# A Minibinder for Orotidine 5'-Phosphate Decarboxylase, Replacement by Replacement

Target, orotidine 5'-phosphate decarboxylase: MNAMGKKVFLDLKFHDIPNTVSRSAHAAAELGVFMFNVHTMGGLEMMKQAAQELAKASLKKNIKRPKLLGVTVLTSIDQDILRDEIGIQHRMATQVKHLVKLALDAGLDGVVASPQDIEMIRSRCGSGFLIVTPGIRPSWAPPDDQKRTMTPKQAIARGADYLVIGRSVTAQPSPIKALELILKEIEKAG

Starting design, a 66-residue minibinder: MEKLPKLLSPEDGAIIIRPFKDEDGKRKLEVVAHLSLADEVQKEFIEQFEKNEELFELLKEFIKSN

This is the structural model for those sequences.
């Protein structure tokens, strides 16, 4: 990251033919984002060209290379939608596993993954492959409509690198104190 | 109509955190801002992302504004 900029995750989920996503990756590098994502459903070639262009552009412009993440299956897509509307005859876990492998083979730095997939991804992709996990709710936060959440402590213990923390924390009267409580909870995992 | 201020809303969205140990072994949090676009705007801007100079400059200023 540059000396004066914010670390930014540009969550635009680029999904297009390879040349177009390559140009988007080039633009993301020029912006100086910390990380951004593409859809793994775009296929191996799209992801590979994006990763290659990102590395080339970053080196040529002497900038820090952003992390490139893959999006596997959007959380809005359940098994019925995957099978009946999208037409994929794999179980969700099998589909996610396949897409993660494509992201790894394409040279992506990691994936955005639901809590249920953390251990599988860590096991298959190694310690250097980034896992960014949404659906994270601190143990002290009030319950809401989110069903399949995980605490920060649980996610870190299972191998997540980055945690997506939503309104249950950012809407607290003191978000900084809420983050401090999260850090203390993780430390106790000891 | 001004579309650009409504395009980026980090206060309405999530943040990204990563716990780590610094060189002294102390636990710290890395914080990463999460940027997303409204669905109807996102479709238009993603299709022309690399060509939209106004959006590009706005994003640059946001990233620099630490």
């Amino acid at each position: 990251m540059n000396a004066m900029g914010k670390k930014v995750f540009l969550d635009l989920k680029f999904h297009d033919i390879p040349n177009t996503v390559s140009r988007s990756a080039h633009a993301a590098a020029e912006l100086g984002v910390f990380m951004f994502n593409v859809h793994t459903m775009g296929g191996l070639e799209m992801m590979k060209q994006a990763a290659q262009e990102l590395a080339k552009a970053s080196l040529k412009k002497n900038i820090k290379r952003p992390k490139l993440l893959g999006v596997t299956v959007l959380t809005s897509i359940d098994q019925d939608i995957l099978r009946d509307e999208i037409g994929i005859q794999h179980r969700m876990a099998t589909q996610v596993k396949h897409l993660v492998k494509l992201a790894l083979d394409a040279g992506l730095d990691g994936v955005v993954a639901s809590p249920q997939d953390i251990e599988m991804i860590r096991s298959r992709c190694g310690s250097g492959f980034l896992i960014v996990t949404p659906g994270i709710r601190p143990s002290w936060a009030p319950p809401d409509d989110q069903k399949r959440t995980m605490t920060p402590k649980q996610a870190i213990a299972r191998g997540a690198d980055y945690l997506v923390i939503g309104r249950s924390v950012t809407a607290q009267p003191s978000p900084i104190k809420a983050l401090e409580l999260i850090l203390k909870e993780i430390e106790k995992a000891g | 109509m001004e579309k650009l201020p409504k395009l980026l809303s980090p206060e309405d969205g999530a943040i990204i955190i990563r716990p780590f140990k610094d060189e002294d072994g102390k636990r710290k949090l890395e914080v990463v801002a999460h940027l997303s676009l409204a669905d109807e705007v996102q479709k238009e801007f993603i299709e022309q992302f690399e060509k939209n100079e106004e959006l590009f400059e706005l994003l640059k200023e946001f990233i620099k504004s630490n």

Nothing here has been measured in a laboratory: the structures and the effects on binding are all computed predictions.

## 1. I17N and K60M

Problem: The template is always the best design so far, and here it is the starting design. I17, in the binder's first strand, pairs backbone to backbone with the target's L163 and packs against L163 and I165. K60, in helix 3, lies against the target's L31. Evaluate the effect of I17N plus K60M on the binder's affinity for the target.

Solution: Predicted affinity decreases, by a large margin, and the template stays. The model finds no trustworthy pose for the mutant, so its new contacts cannot be read. A likely reason is that N17 puts a polar side chain where a greasy one met L163 and I165, though K60M changes at the same time.

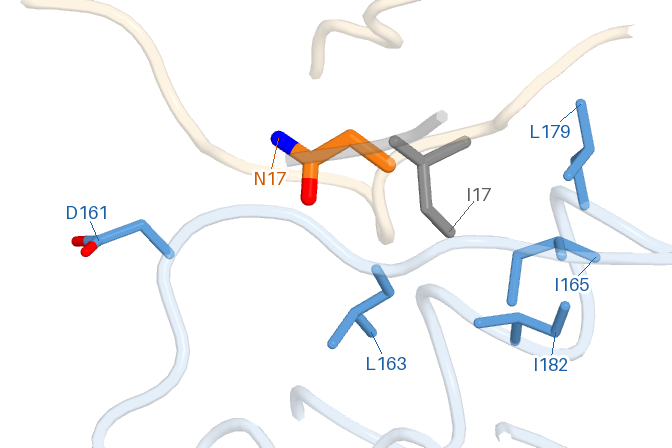
Close-up of I17N laid onto the earlier design's pose, with the old side chain gray, the new one orange and the target's residues, including L163, I165 and L179, blue. Here and below, any dashes link polar atoms that lie close in one sampled model; the description keeps to bonds found in a majority of the models.

## 2. I17M, L29E, F49Y and I63A

Problem: I17 keeps the role just described. L29, in strand 2, packs on the target's L179 and L183. F49, in a loop, reaches L10, L12, F14, S24, A27 and L31. I63, in helix 3, shares a backbone pairing with K6 and packs on L31 and V33. Choose one label for this set of replacements: beneficial, detrimental or neutral.

Solution: Detrimental, and strongly so by prediction; the template is unchanged. Again no reliable pose emerges. L29E probably hurts, since it sets a charge against two leucines, but four replacements arrive together and none can be singled out.

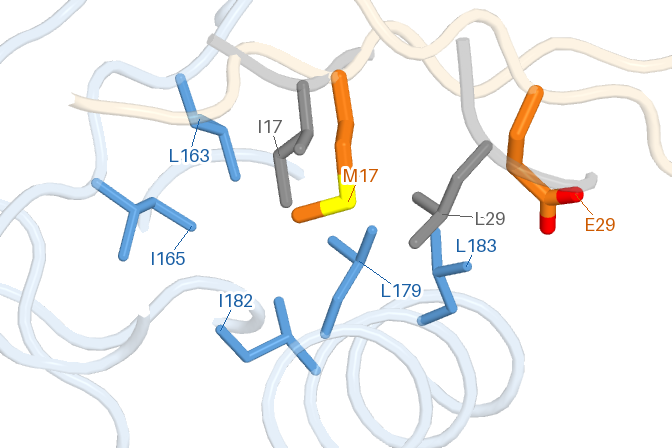
Close-up of I17M and L29E, with the target's L163, I165, L179, I182 and L183.

## 3. P19W, L35I and L59Y

Problem: P19, in strand 1, packs on the target's I156 and I186. L35, in strand 2, packs on V8 and pairs through its backbone with F9 and D11. L59, in helix 3, rests on L31. Do P19W, L35I and L59Y together reduce the binder's affinity for the target?

Solution: Yes, they are predicted to reduce it, and the template is kept. The mutant's pose is too uncertain to show what the new side chains touch. Size may matter: tryptophan is much bulkier than proline, and tyrosine is larger than leucine. The trial does not separate the three.

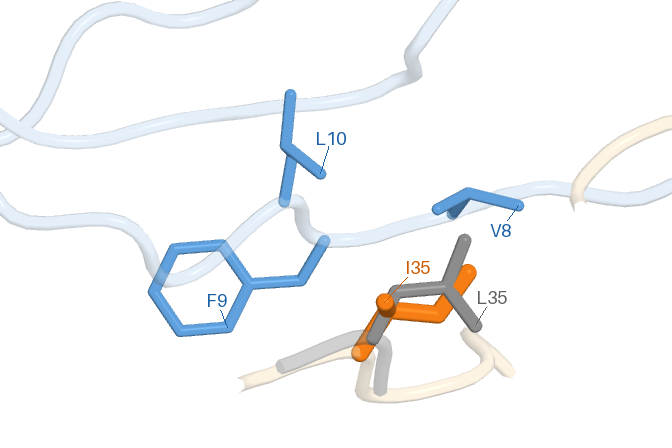
Close-up of L35I, with the target's V8, F9 and L10.

## 4. I15Q and L37M

Problem: I15, in strand 1, pairs backbone to backbone with the target's I165 and packs on T170 and L179. L37, in a loop, packs on L12. Estimate whether I15Q with L37M improves, impairs or maintains binding.

Solution: It likely impairs binding, so the template carries on as before. No dependable pose is available for comparison. Glutamine is polar where isoleucine was greasy, which may cost the packing on L179; L37M could also contribute.

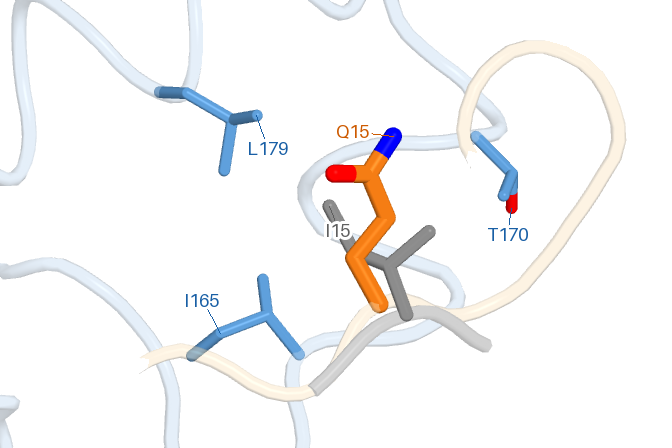
Close-up of I15Q, with the target's I165, T170 and L179.

## 5. I16V and H34Y

Problem: I16, in strand 1, packs on the target's F9, Y162 and V164. H34, in strand 2, packs on F9 and D11 and hydrogen-bonds to D11. When you have a moment, how does the I16V, H34Y mutant compare with the template in its affinity for the target?

Solution: It is predicted to outperform the template, and it becomes the new one. V16 and Y34 keep every contact of the residues they replace, and the binder's V32 now also packs on Y162. Tyrosine may suit position 34 because it offers a larger aromatic surface to F9 while still bonding to D11.

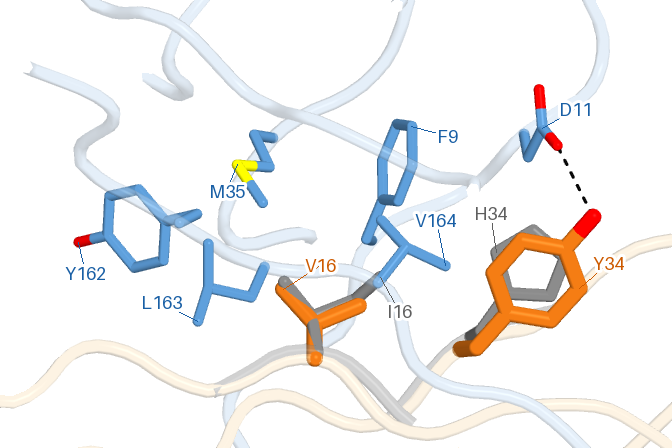
Close-up of I16V and H34Y, with target residues including F9, D11, Y162 and V164.

## 6. I17G, R18K, F49I and F56Y

Problem: In the new template, I17 pairs with the target's L163 and packs on L163, I165 and L179. Its neighbor R18 packs on D161 and Y162 and hydrogen-bonds to Y162. F49 packs on A27 and L31, and F56, in helix 3, on A27, E30 and L31. Evaluate the effect of these four replacements on affinity.

Solution: Affinity is expected to decrease greatly, and the template stands. The mutant has no pose worth reading. Glycine has no side chain to fill the space I17 occupied, a plausible loss, but the other three replacements share the blame.

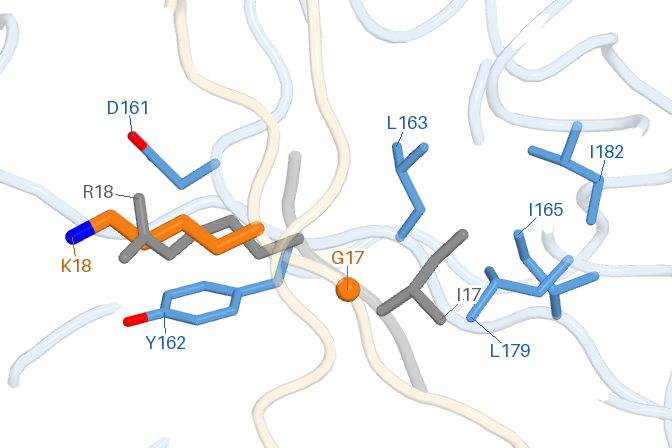
Close-up of I17G and R18K, with target residues including D161, Y162, L163 and I165.

## 7. I15V and I46D

Problem: I15 pairs with the backbone of the target's I165 and packs on T170. I46, in helix 2, packs on F14. Choose one label for I15V plus I46D: beneficial, detrimental or neutral.

Solution: Detrimental, according to the prediction; the template is retained. V15 keeps the backbone pairing and packs on V169, while D46 holds no steady contact. The whole pose shifts, and R18 loses its hold on D161 and Y162. The likeliest reason is that a charged aspartate cannot replace isoleucine against F14, though I15V is not cleared.

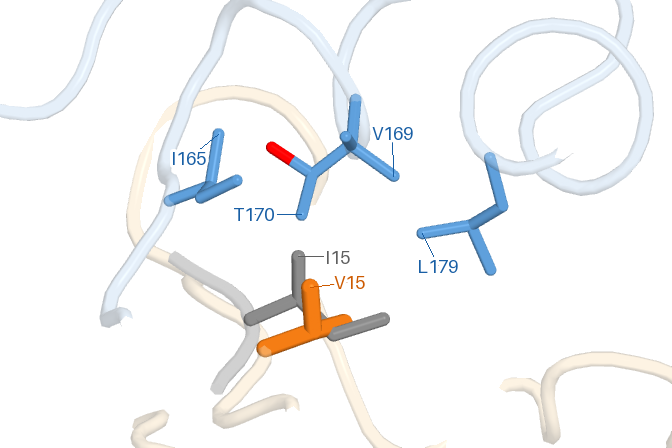
Close-up of I15V, with the target's I165, V169, T170 and L179.

## 8. G13A, A33H and K60R

Problem: G13, in a loop, only grazes the target around I165 to R167 and T170. A33, in strand 2, pairs through its backbone with K7 and F9 and packs on V8. K60 makes slight contact with L31. Does this trio reduce the binder's affinity for the target?

Solution: No, it is predicted to raise it, and the mutant becomes the template. H33 keeps both backbone pairings and packs on K6 instead of V8; A13 and R60 still make only light contact. The larger side chain at 33 probably covers more of the target, but the gain belongs to the trio as a whole.

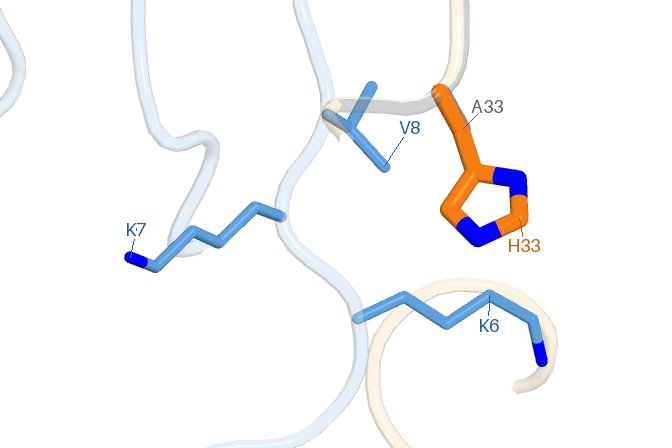
Close-up of A33H, with the target's K6, K7 and V8.

## 9. Q42K, I46Y and Q48G

Problem: Q42, in helix 2, packs on the target's L12 and hydrogen-bonds to its backbone. I46, one turn along, packs on R23 and S24. Q48, in a loop, has no steady contact. Estimate whether the three replacements improve, impair or maintain binding.

Solution: They likely improve it, and the template is updated. K42 repeats the contacts of Q42, and G48 still touches nothing steadily. Y46 packs on F14, D16 and T20, and its side chain hydrogen-bonds to the backbone of H15. An aromatic ring that also carries a hydroxyl plausibly suits this mixed patch, although E50 loses its salt bridge with R23.

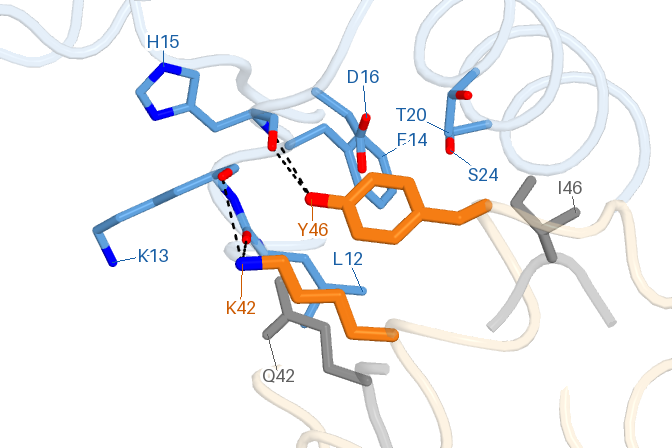
Close-up of I46Y and Q42K, with target residues including L12, F14, H15, D16 and T20.

## 10. A14K, R27L, L55I and L58I

Problem: A14, in a loop, lies lightly against the target near V164 to G166 and T170. R27, in strand 2, packs on E187. L55 and L58, in helix 3, make no steady contact. When you have a moment, how does this mutant compare with the template in affinity?

Solution: It should outperform the template, and it takes over that role. L27 packs on L183 and I186 as well as E187, and K14 now packs on V164. I55 and I58 still touch nothing steadily. Leucine's greasy side chain probably suits L183 and I186 better than a charged arginine, but the result is shared among four replacements.

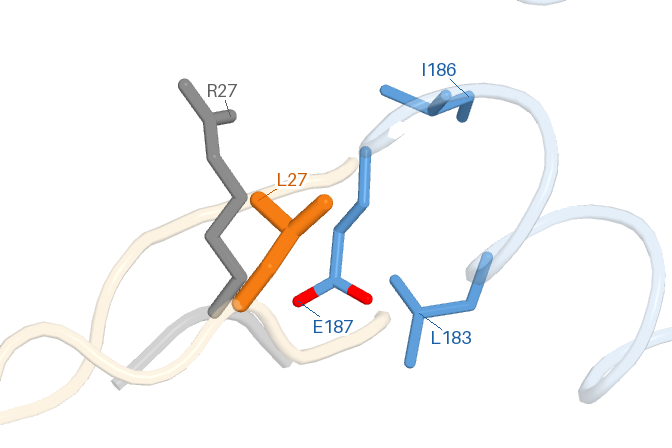
Close-up of R27L, with the target's L183, I186 and E187.

## 11. V16I, Y34F, K42Q and N66D

Problem: V16 packs on the target's F9 and Y162. Y34 packs on F9 and D11 and hydrogen-bonds to D11. K42 packs on L12 and F14 and bonds to the backbone of L12. N66, at the binder's end, brushes M4, G5 and K6. Evaluate the effect of the four replacements on affinity.

Solution: Affinity decreases sharply in the prediction, and the template remains. I16 regains V164, F34 packs on V164 too, and D66 gains a backbone hydrogen bond to K6. Yet F34 loses the bond to D11, and Q42 loses both its bond to L12 and its packing on F14. Phenylalanine lacks tyrosine's hydroxyl, which may be part of the cost.

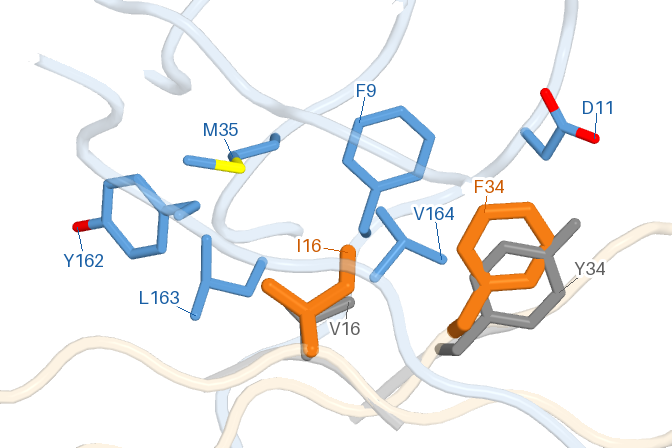
Close-up of V16I and Y34F, with target residues including F9, D11, Y162 and V164.

## 12. K64E, S65T and N66H

Problem: K64, in helix 3, lightly meets the target's M4 and G5. S65 hydrogen-bonds to K6 through both backbone and side chain. N66 brushes M4, G5 and K6. Choose one label for the set: beneficial, detrimental or neutral.

Solution: Detrimental, with a large predicted loss; the template does not change. H66 packs on M4 and gains a backbone bond to K6, but T65 loses all of S65's hydrogen bonds, and E64 merely grazes M4. Farther away, D12 loses its salt bridge with R167. The lost polar contacts probably outweigh the gains, whichever replacement causes them.

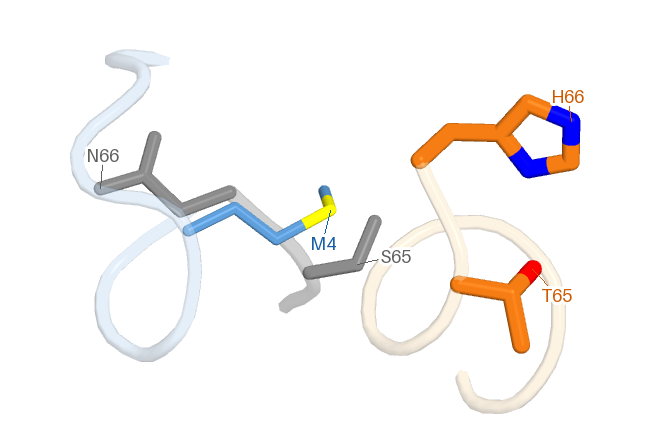
Close-up of N66H and S65T, with the old binder laid onto the new pose and the target's M4 drawn.

## 13. A13S and L37W

Problem: A13 packs on the target's T170 and makes a backbone hydrogen bond to it. L37 packs on L10 and L12. Do A13S and L37W reduce the binder's affinity for the target?

Solution: Yes, a reduction is predicted, so the template holds. S13 keeps the backbone bond but no longer packs on T170, and W37 packs on L10 alone. The bulk of tryptophan may fit poorly beside L12, though A13S is not ruled out as a cause.

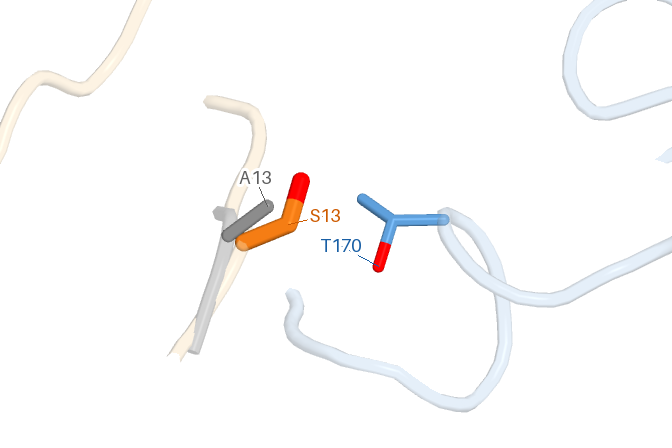
Close-up of A13S, with the target's T170.

## 14. P5K, S36A and K64E

Problem: P5, in helix 1, has no steady contact. S36, in a loop, skims the target's D11 and L12. K64 lightly meets M4 and G5. Estimate whether the three replacements improve, impair or maintain binding.

Solution: They likely maintain it, and the existing template is kept. K5 still touches nothing steadily, A36 skims D11, and E64 skims G5. The backbone pairing of S65 with K6 disappears, while K42 gains a bond to the backbone of K13. Sites with such light contact probably have little influence.

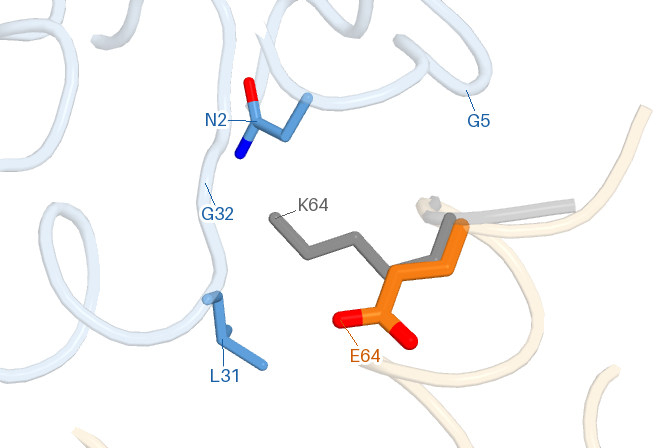
Close-up of K64E, with the target's N2, G5, L31 and G32.

## 15. I17A, L35R and F62Y

Problem: I17 pairs with the target's L163 and packs on L163, I165 and L179. L35 pairs with F9 and D11 and packs on V8 and L10. F62, in helix 3, packs on K6 and makes a backbone hydrogen bond to it. When you have a moment, how does this mutant compare with the template in affinity?

Solution: It is predicted to fall far short of the template, which stays in place. A17 keeps the backbone pairing but loses all its packing. R35 keeps its pairings and V8, but loses L10 and brings its positive charge close to K6. Y62 has no steady contact. Lost greasy packing is the likely common thread, with no way to apportion it.

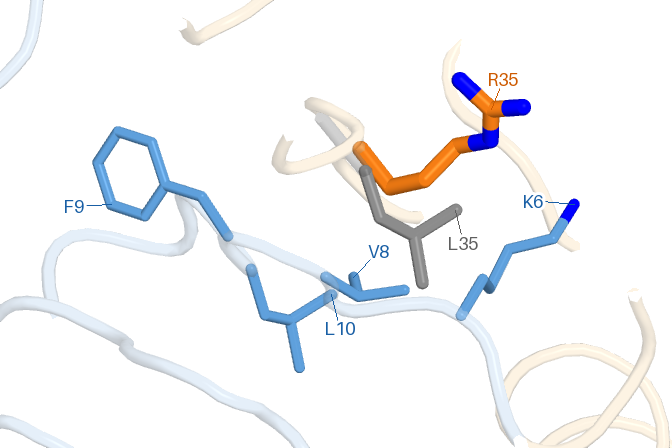
Close-up of L35R, with the target's K6, V8, F9 and L10.

## 16. S9T and K43R

Problem: S9, in a loop, and K43, in helix 2, have no steady contact with the target. Evaluate the effect of replacing both on affinity.

Solution: Affinity decreases greatly in the prediction, and the template is kept. T9 and R43 touch nothing steadily either. Elsewhere, D12 stops packing on R167 and L35 on L10, while V16 gains V164 and F49 gains L31. These mixed changes do not explain so large a drop.

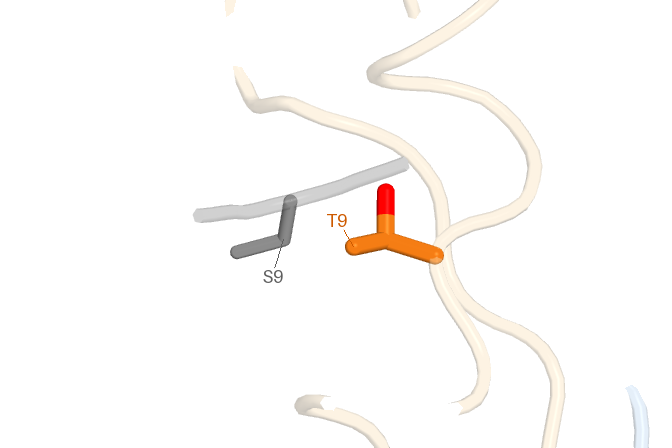
Close-up of S9T, with the old binder laid onto the new pose and no target residue near enough to be drawn.

## The final design

The best design is the template set by A14K, R27L, L55I and L58I, which also carries I16V, H34Y, G13A, A33H, K60R, Q42K, I46Y and Q48G. It is predicted to bind far better than the starting design.

Final design: MEKLPKLLSPEDAKIVIRPFKDEDGKLKLEVVHYLSLADEVKKEFYEGFEKNEEIFEILREFIKSN

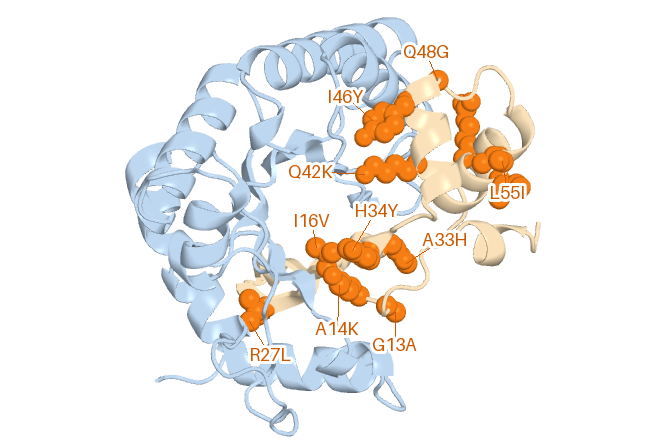
The whole final complex, with the target pale blue, the binder pale orange and the side chains that differ from the start shown as orange spheres.

## What this target wants from a binder

The predictions favor a greasy first strand. Position 17 should stay isoleucine, against L163, I165 and L179: asparagine, methionine, glycine and alanine all appear in mutants that fare far worse, though always in company. Position 15 also seems to want isoleucine. At 16, valine appears in a better mutant, and the return to isoleucine in a much worse one.

In strand 2, leucine suits 27 and 29, facing L179, L183 and I186, and 35, near V8 and L10. Avoid charge at 29 and 35. Tyrosine is favored at 34, where it packs on F9 and bonds to D11.

In helix 2, tyrosine at 46 and lysine at 42 serve the stretch from L12 to T20; aspartate at 46 looks unwise. Phenylalanine at 49, 56 and 62, leucine at 59 and isoleucine at 63 are best left alone, as is serine at 65, which bonds to K6. Position 64 appears tolerant of a change in charge.

Most of these lessons come from grouped replacements, so they remain leanings. And as S9T with K43R shows, a position without contacts is not necessarily safe to change.